Q: A loop methionine is the most distinctive feature of this site on Cytochrome C from Alphaproteobacteria, a family of heme proteins that carry electrons. The binder is a nanobody. What are the two sequences?
Target, Cytochrome C: MKKRNPQKNTMITLIILSVTPFMLCPYGFAGDREVYLKNCGVCHTLSPSAARRQGPPLNQIIGRKAGSIKDFPYSDGLRSADWQWSAKTLDRWLENPQGMVPDSYMMYSEKDAKIRQQIIKFLSSNPSS
Starting nanobody: QVQLVESGGGLVQPGGSLRLSCAASGFTINIFTYSWVRQAPGEGFEWVSSIFPKGPTLDGDSAKGRFTTSRDDAKNTLYLQMSNLQPEDTGVYYCATLLPSSKGSPLFSWGQGTQVTVSS

The two are predicted to dock like this:
């Protein structure tokens, strides 16, 4: 009685329940781009001309003034920020956005310093996509 | 437990209107940003719009001028008012948010989706 839907249910279940098997696939370690896409790509684009997401584009983020994308609805705290994004400020931000800007709308925080450094290394390479 | 439930989908003719709802339970919505995303048959997910705390919205290109996203924090519910629907708008519509987690990685939460079908 399960023949028609087992692949769809299996694929959805495997994506949700089987994170471990694809981590053991022949790909080895995840590259910096893959780590970035997994953690950031749902909400952010790497091109200002791409379809918009929930967060602002992250192309050329190093050196950009925080809260500076025109017409993006930042929180008041981020809109009034007076720093530029750097490896150091991105590291503090990714570890605890609400600690850096209490009214931040970005709920992602990453406690694993290795993952934060992979994301920052990728963003520092000025990726375009 | 955190749950998002989409509703309000259905079959409409081209040019028609629908209002989708997303009822949230297990948390209050007032400090979170929410997104509407959709998936057409055989396609990937397309971001439709986002609504931010205090009510500002950011619309995707496909929604601009036709869809209105709103929130009623007292009812813990989000809405997508769709007008001038076309066959290309056919798909399953989801509401989604990022919730904080104790392990640092956020829980990206989705509802089960509601089907919108636009056909004559």
């Amino acid at each position: 009685m399960k023949k028609r839907n087992p692949q769809k249910n299996t694929m959805i279940t495997l994506i949700i329940l089987s994170v471990t098997p694809f981590m053991l696939c022949p790909y080895g370690f995840a590259g910096d781009r893959e780590v970035y896409l997994k953690n950031c790509g749902v909400c952010h684009t790497l091109s200002p001309s791409a379809a918009r997401r929930q967060g602002p584009p992250l192309n050329q983020i190093i050196g950009r003034k925080a809260g500076s994308i025109k017409d993006f609805p930042y929180s008041d705290g981020l809109r009034s920020a007076d720093w530029q994004w750097s490896a150091k400020t991105l590291d503090r931000w990714l570890e605890n956005p609400q600690g850096m800007v209490p009214d931040s709308y970005m709920m992602y925080s990453e406690k694993d310093a290795k993952i934060r450094q992979q994301i920052i290394k990728f963003l520092s390479s000025n990726p375009s996509s | 437990q955190v749950q998002l439930v989409e509703s309000g989908g259905g079959l409409v003719q081209p040019g028609g209107s629908l209002r989708l709802s997303c009822a949230a339970s297990g948390f209050t919505i007032n400090i979170f940003t929410y997104s509407w995303v959709r998936q057409a048959p055989g396609e990937g997910f397309e971001w439709v719009s986002s609504i931010f705390p205090k009510g500002p919205t950011l619309d995707g290109d496909s929604a601009k001028g036709r869809f209105t996203t709103s929130r009623d924090d007292a009812k813990n519910t989000l809405y997508l008012q769709m007008s001038n629907l076309q066959p290309e708008d056919t798909g399953v519509y989801y509401c989604a948010t990022l919730l904080p987690s104790s392990k640092g990685s956020p829980l990206f939460s989705w509802g089960q989706g509601t089907q919108v079908t636009v056909s004559s």

A: The methionine is M107 of the target, and in the starting design the nanobody's F32 and P100 rest against it. Nearby, binder F52 meets target F72, P73 and Y105, while binder K54 forms a salt bridge with target D76. Residues are numbered sequentially along each chain. Both the structures and the verdicts on whether binding rises, falls or holds are computed, not measured.

Q: Would F32L in CDR1 together with S50R in CDR2 leave the binder binding the target any differently from the parent sequence?

A: Yes, more weakly, by prediction, so the parent sequence stays. In the parent, F32 rests on M107 and S50 sits against Q54. The model finds no reliable placement for L32 or R50, so the new contacts can't be read. One inference is that a long, charged arginine is hard to fit where a small serine sat, but the pair doesn't separate the two effects.

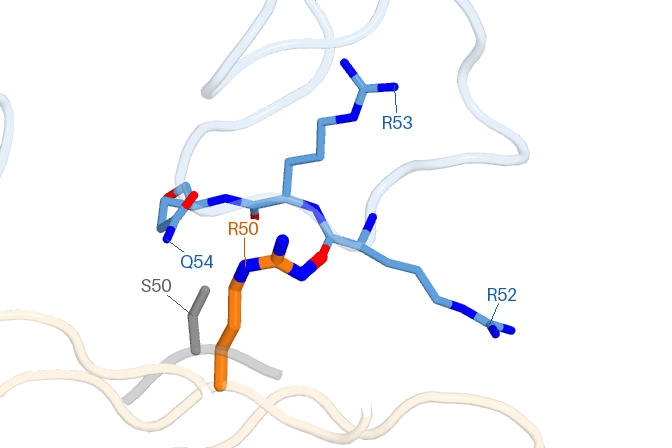
Close-up of S50R, with the old side chain gray, the new one orange, and target residues R52, R53 and Q54 blue. These views use one predicted model apiece and draw its polar contacts as dashes; the text follows the consensus of the predictions, so the two can differ.

Q: True or false: T33V in CDR1 with S101Y in CDR3 makes the binder a weaker binder of the target?

A: False; it is predicted to become a stronger binder, and this design becomes the parent sequence. T33 touched only Q54, whereas V33 touches Q54 and Y105. S101 had no steady contact, and Y101 now lightly meets M107 and S109. The backbone of A96 also gains a hydrogen bond to Q54, though S50 loses its contact there. The added nonpolar and aromatic surface probably helps, but the credit can't be divided.

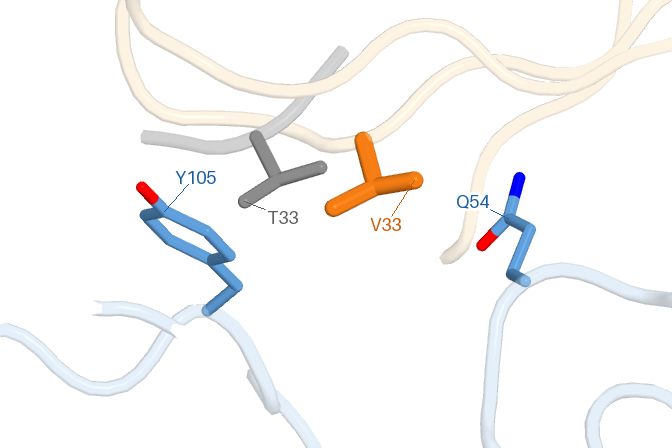
Close-up of T33V beside target residues Q54 and Y105.

Q: After F32L in CDR1 and L107E in CDR3, is binding to the target going down?

A: No, it goes up instead in the prediction, and both substitutions are carried forward. L32 keeps the contact with M107 that F32 made. Position 107 has no steady target contact before or after. The binder shifts: L98 now reaches M107, S105 reaches K38 and P106 reaches N39, while A96 loses its hydrogen bond to Q54. The shift may explain the gain, but the contacts don't show which substitution causes it.

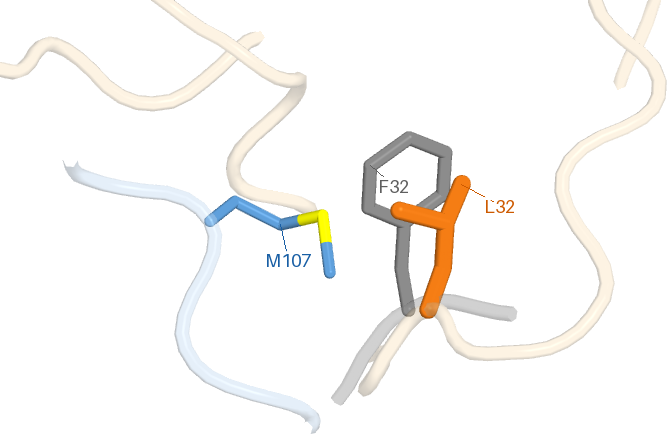
Close-up of F32L beside target residue M107.

Q: What does P100K, in CDR3, do to binding?

A: It is predicted to weaken binding, so the parent sequence is kept. P100 rests on M107, but K100 only grazes it. The pose shifts too: S105 loses K38, and P106 loses both N39 and Y108. As this is a single substitution, the loss belongs to it. A likely reason is that a charged, flexible lysine suits the largely nonpolar methionine less well than proline does.

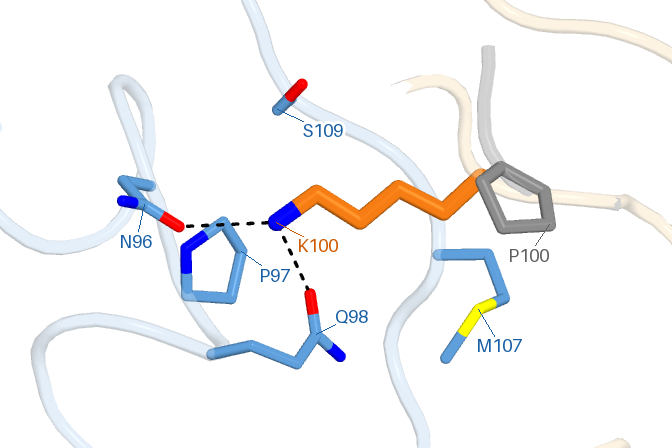
Close-up of P100K near target residues N96, P97, Q98, M107 and S109.

Q: Assume I31K in CDR1 and P100K in CDR3 were introduced together. Is binding to the target predicted to drop?

A: Yes, predicted to drop, and by a large margin; the parent sequence stands. I31 and P100 both lie against M107 there. With two lysines, neither position has a dependable modelled placement. Putting two positive charges beside one nonpolar side chain is a plausible cause, though I31K's own share remains unknown.

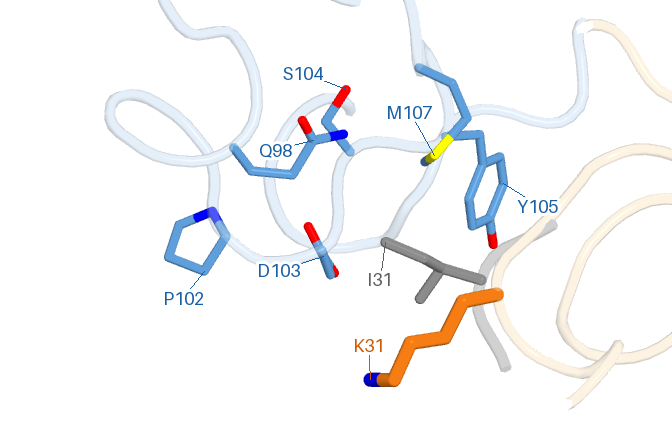
Close-up of I31K, laid onto the earlier design's pose, near target residues Q98, P102, D103, S104, Y105 and M107.

Q: Should I31K in CDR1 with L98H in CDR3 be considered a gain-of-binding variant?

A: No, it is predicted to lose binding, and the parent sequence is unchanged. I31 had rested on M107; K31 makes only slight contact with Y105 and M107. H98 still meets M107, as L98 did. However, the pose moves, and P100 loses M107 while S105 loses K38. Both new side chains are more polar than the old ones, which may loosen this nonpolar patch, but their effects aren't separated.

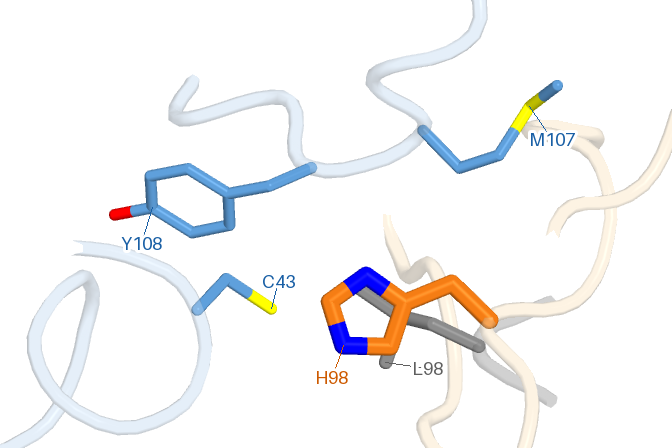
Close-up of L98H near target residues C43, M107 and Y108.

Q: Would P100Y and P106W, both in CDR3, leave the binder binding the target any differently from the parent sequence?

A: Yes, far more weakly, according to the prediction, so neither is kept. P100 sits on M107, and P106 sits against N39 and Y108. The model can't place Y100 or W106 with confidence. Bulky rings may not fit where compact prolines sat, but the pair leaves open which one does the harm.

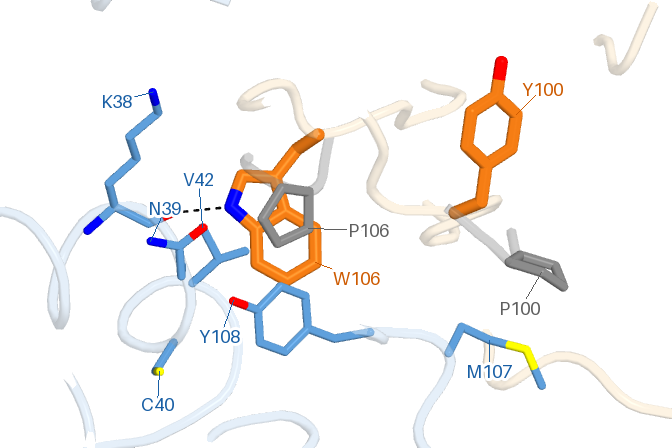
Close-up of P100Y and P106W near target residues K38, N39, C40, V42, M107 and Y108.

Q: True or false: F52Y in CDR2, with L98H and P100K in CDR3, makes the binder a weaker binder of the target?

A: True; it is predicted to become weaker, and the parent sequence remains. Y52 keeps F52's contacts with F72, P73 and Y105, and its side chain adds a hydrogen bond to the backbone of Q54. H98 touches M107 and Y108, and K100 still touches M107. Yet the pose shifts, costing S105 its contact with K38 and F108 its contact with Q54. P100K is predicted to weaken binding by itself, so it may outweigh any help from Y52.

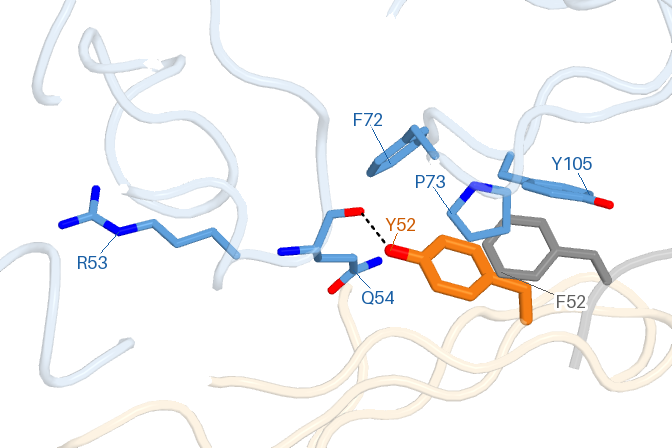
Close-up of F52Y near target residues R53, Q54, F72, P73 and Y105.

Q: After I31N in CDR1 and F52M in CDR2, is binding to the target going down?

A: Yes, it goes down sharply in the prediction, and the parent sequence holds. I31 touches M107, while F52 covers F72, P73 and Y105. Neither N31 nor M52 gets a trustworthy modelled position. Methionine is nonpolar but lacks phenylalanine's ring, which may matter beside F72 and Y105; the part played by I31N can't be told apart.

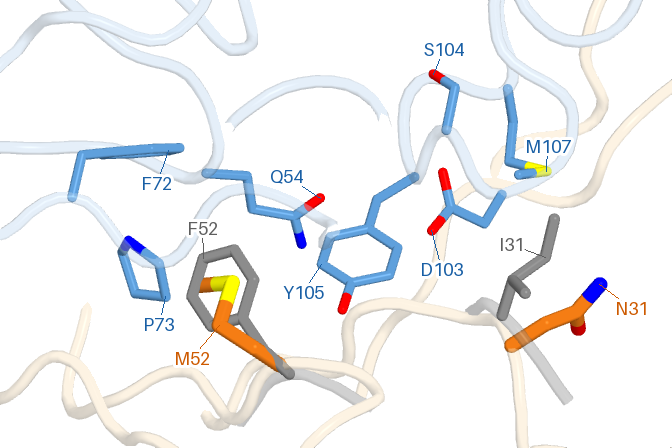
Close-up of I31N and F52M, laid onto the earlier design's pose, near target residues Q54, F72, P73, D103, S104, Y105 and M107.

Q: What do I31K and S35N in CDR1, with F52Y in CDR2, do to binding?

A: They are predicted to strengthen binding, and all three enter the parent sequence. K31 only brushes M107, a thinner contact than I31 made. N35 keeps S35's hydrogen bond to Q54. Y52 keeps F72, P73 and Y105 and adds a side-chain hydrogen bond to the backbone of Q54. Y101 also gains a backbone-to-backbone hydrogen bond with M107. Tyrosine's ring plus hydroxyl offers a reasonable explanation, but not an isolated one.

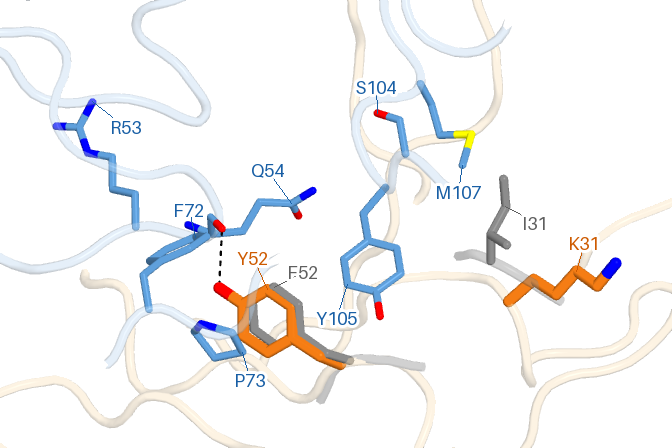
Close-up of I31K and F52Y near target residues R53, Q54, F72, P73, S104, Y105 and M107.

Q: Assume S102D and P106I, both in CDR3, were introduced. Is binding to the target predicted to drop?

A: Yes, predicted to drop, so the parent sequence stays. S102 lightly touched S109 and K111; D102 makes no steady contact, despite carrying a charge opposite to K111's. I106 retains N39 and Y108. Elsewhere, Y101 loses its backbone hydrogen bond with M107, and S105 loses K38 and its hydrogen bond to N39. Those losses fit the weaker prediction, but don't reveal which substitution is responsible.

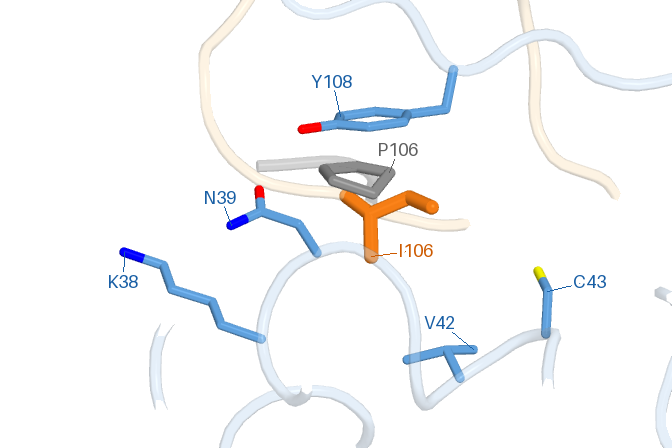
Close-up of P106I, with the old binder laid onto the new pose, near target residues K38, N39, V42, C43 and Y108.

Q: Should Y101W, in CDR3, be considered a gain-of-binding variant?

A: Yes, it is predicted to gain binding, and W101 joins the parent sequence. The backbone-to-backbone hydrogen bonds with M107 and S109 survive. Y101's additional backbone hydrogen bond to S109 disappears, while W101 gains contact with Y108. Since nothing else changes, the gain is this substitution's own, probably because the larger aromatic side chain covers more of Y108.

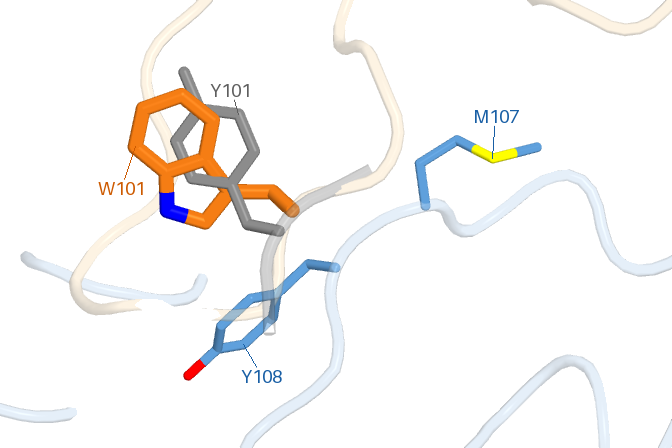
Close-up of Y101W beside target residues M107 and Y108.

Q: Would Y52F in CDR2 and W101L in CDR3 leave the binder binding the target any differently from the parent sequence?

A: Yes, much more weakly, by prediction; both are dropped. F52 still covers F72, P73 and Y105 and touches Q54, but the hydrogen bond to Q54's backbone is gone. L101 loses every steady contact W101 had, including the backbone bonds with M107 and S109. The pose shifts, and new contacts from L58 to P73 and from W110 to P6 don't compensate. Losing tryptophan's broad aromatic surface is a likely factor, though the two effects are mixed.

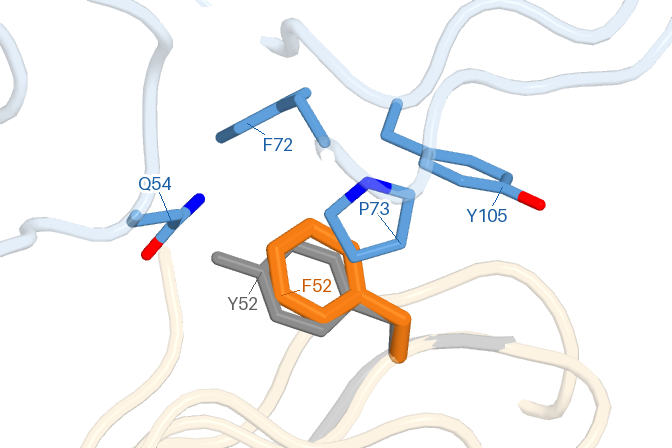
Close-up of Y52F, with the old binder laid onto the new pose, near target residues Q54, F72, P73 and Y105.

Q: True or false: P100K, made in the current parent sequence, makes the binder a weaker binder of the target?

A: True; it is predicted to become far weaker, and P100 is retained. K100 makes only faint contact with M107. W101 loses its backbone hydrogen bonds with both M107 and S109, and S105 loses K38. This is again a lone substitution, and the same inference applies: lysine's charge is a poor match for the methionine.

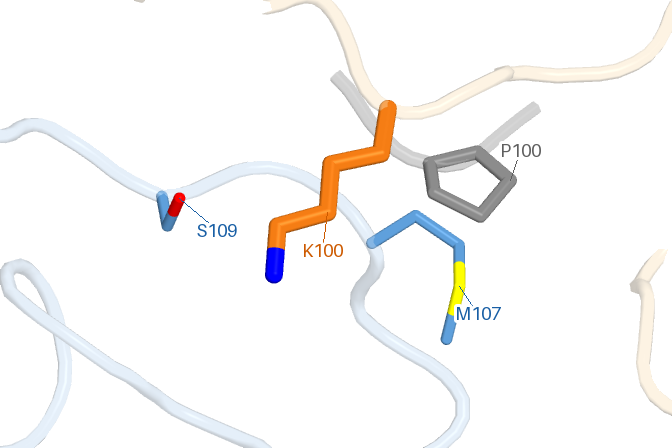
Close-up of P100K beside target residues M107 and S109.

Q: After Y52T and K54L, both in CDR2, is binding to the target going down?

A: Yes, it goes down by a large margin in the prediction, leaving the parent sequence as it was. Y52 contacts F72, P73 and Y105 and bonds to Q54's backbone, while K54 holds its salt bridge with D76. The model settles on no reliable position for T52 or L54. Threonine has no ring and leucine no charge, so both anchors are probably compromised, in unknown proportions.

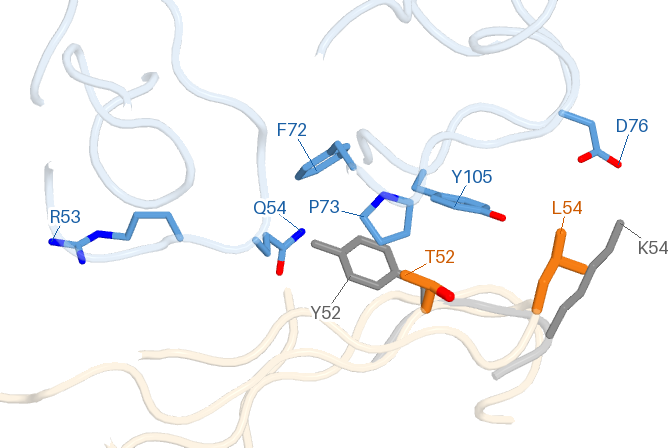
Close-up of Y52T and K54L, laid onto the earlier design's pose, near target residues R53, Q54, F72, P73, D76 and Y105.

Q: Which design is best overall?

A: The one carrying I31K, F32L, T33V, S35N, F52Y, S101W and L107E, predicted to bind far more strongly than the start.
Best design: QVQLVESGGGLVQPGGSLRLSCAASGFTINKLVYNWVRQAPGEGFEWVSSIYPKGPTLDGDSAKGRFTTSRDDAKNTLYLQMSNLQPEDTGVYYCATLLPWSKGSPEFSWGQGTQVTVSS

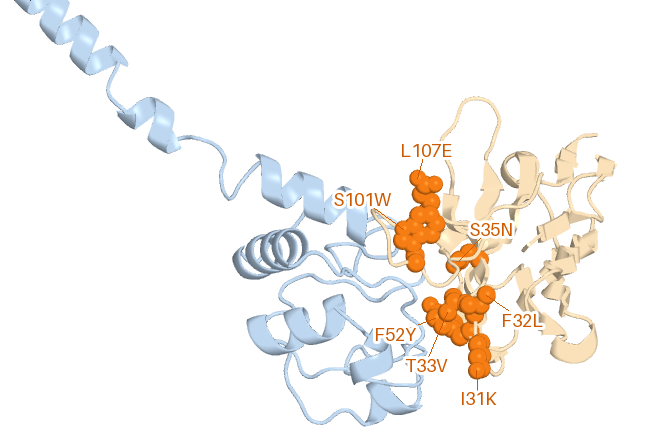
The whole final complex, with the target pale blue, the binder pale orange, and side chains that differ from the start shown as orange spheres.

Q: What does this target want from a binder?

A: The predictions favor a compact, nonpolar proline at binder position 100, against M107; lysine there weakens predicted binding even alone. At 101 they favor a large aromatic, with tryptophan ahead of tyrosine, beside Y108. Position 52 appears to want a ring against F72, P73 and Y105, preferably with tyrosine's hydroxyl for Q54's backbone, though its substitutions always came with others. Keeping K54 opposite D76 is sensible, but its loss was tested only alongside Y52T.

Around these, V33 and L32 supply modest nonpolar contacts, and a small polar residue at 35, serine or asparagine, keeps the hydrogen bond to Q54. Position 31 depends on context: lysine appears in both weaker and stronger predicted designs. Be wary of arginine at 50, histidine at 98 and replacements for P106, all found only in weaker combinations and never tested alone. Above all, avoid putting charge at position 100 against M107.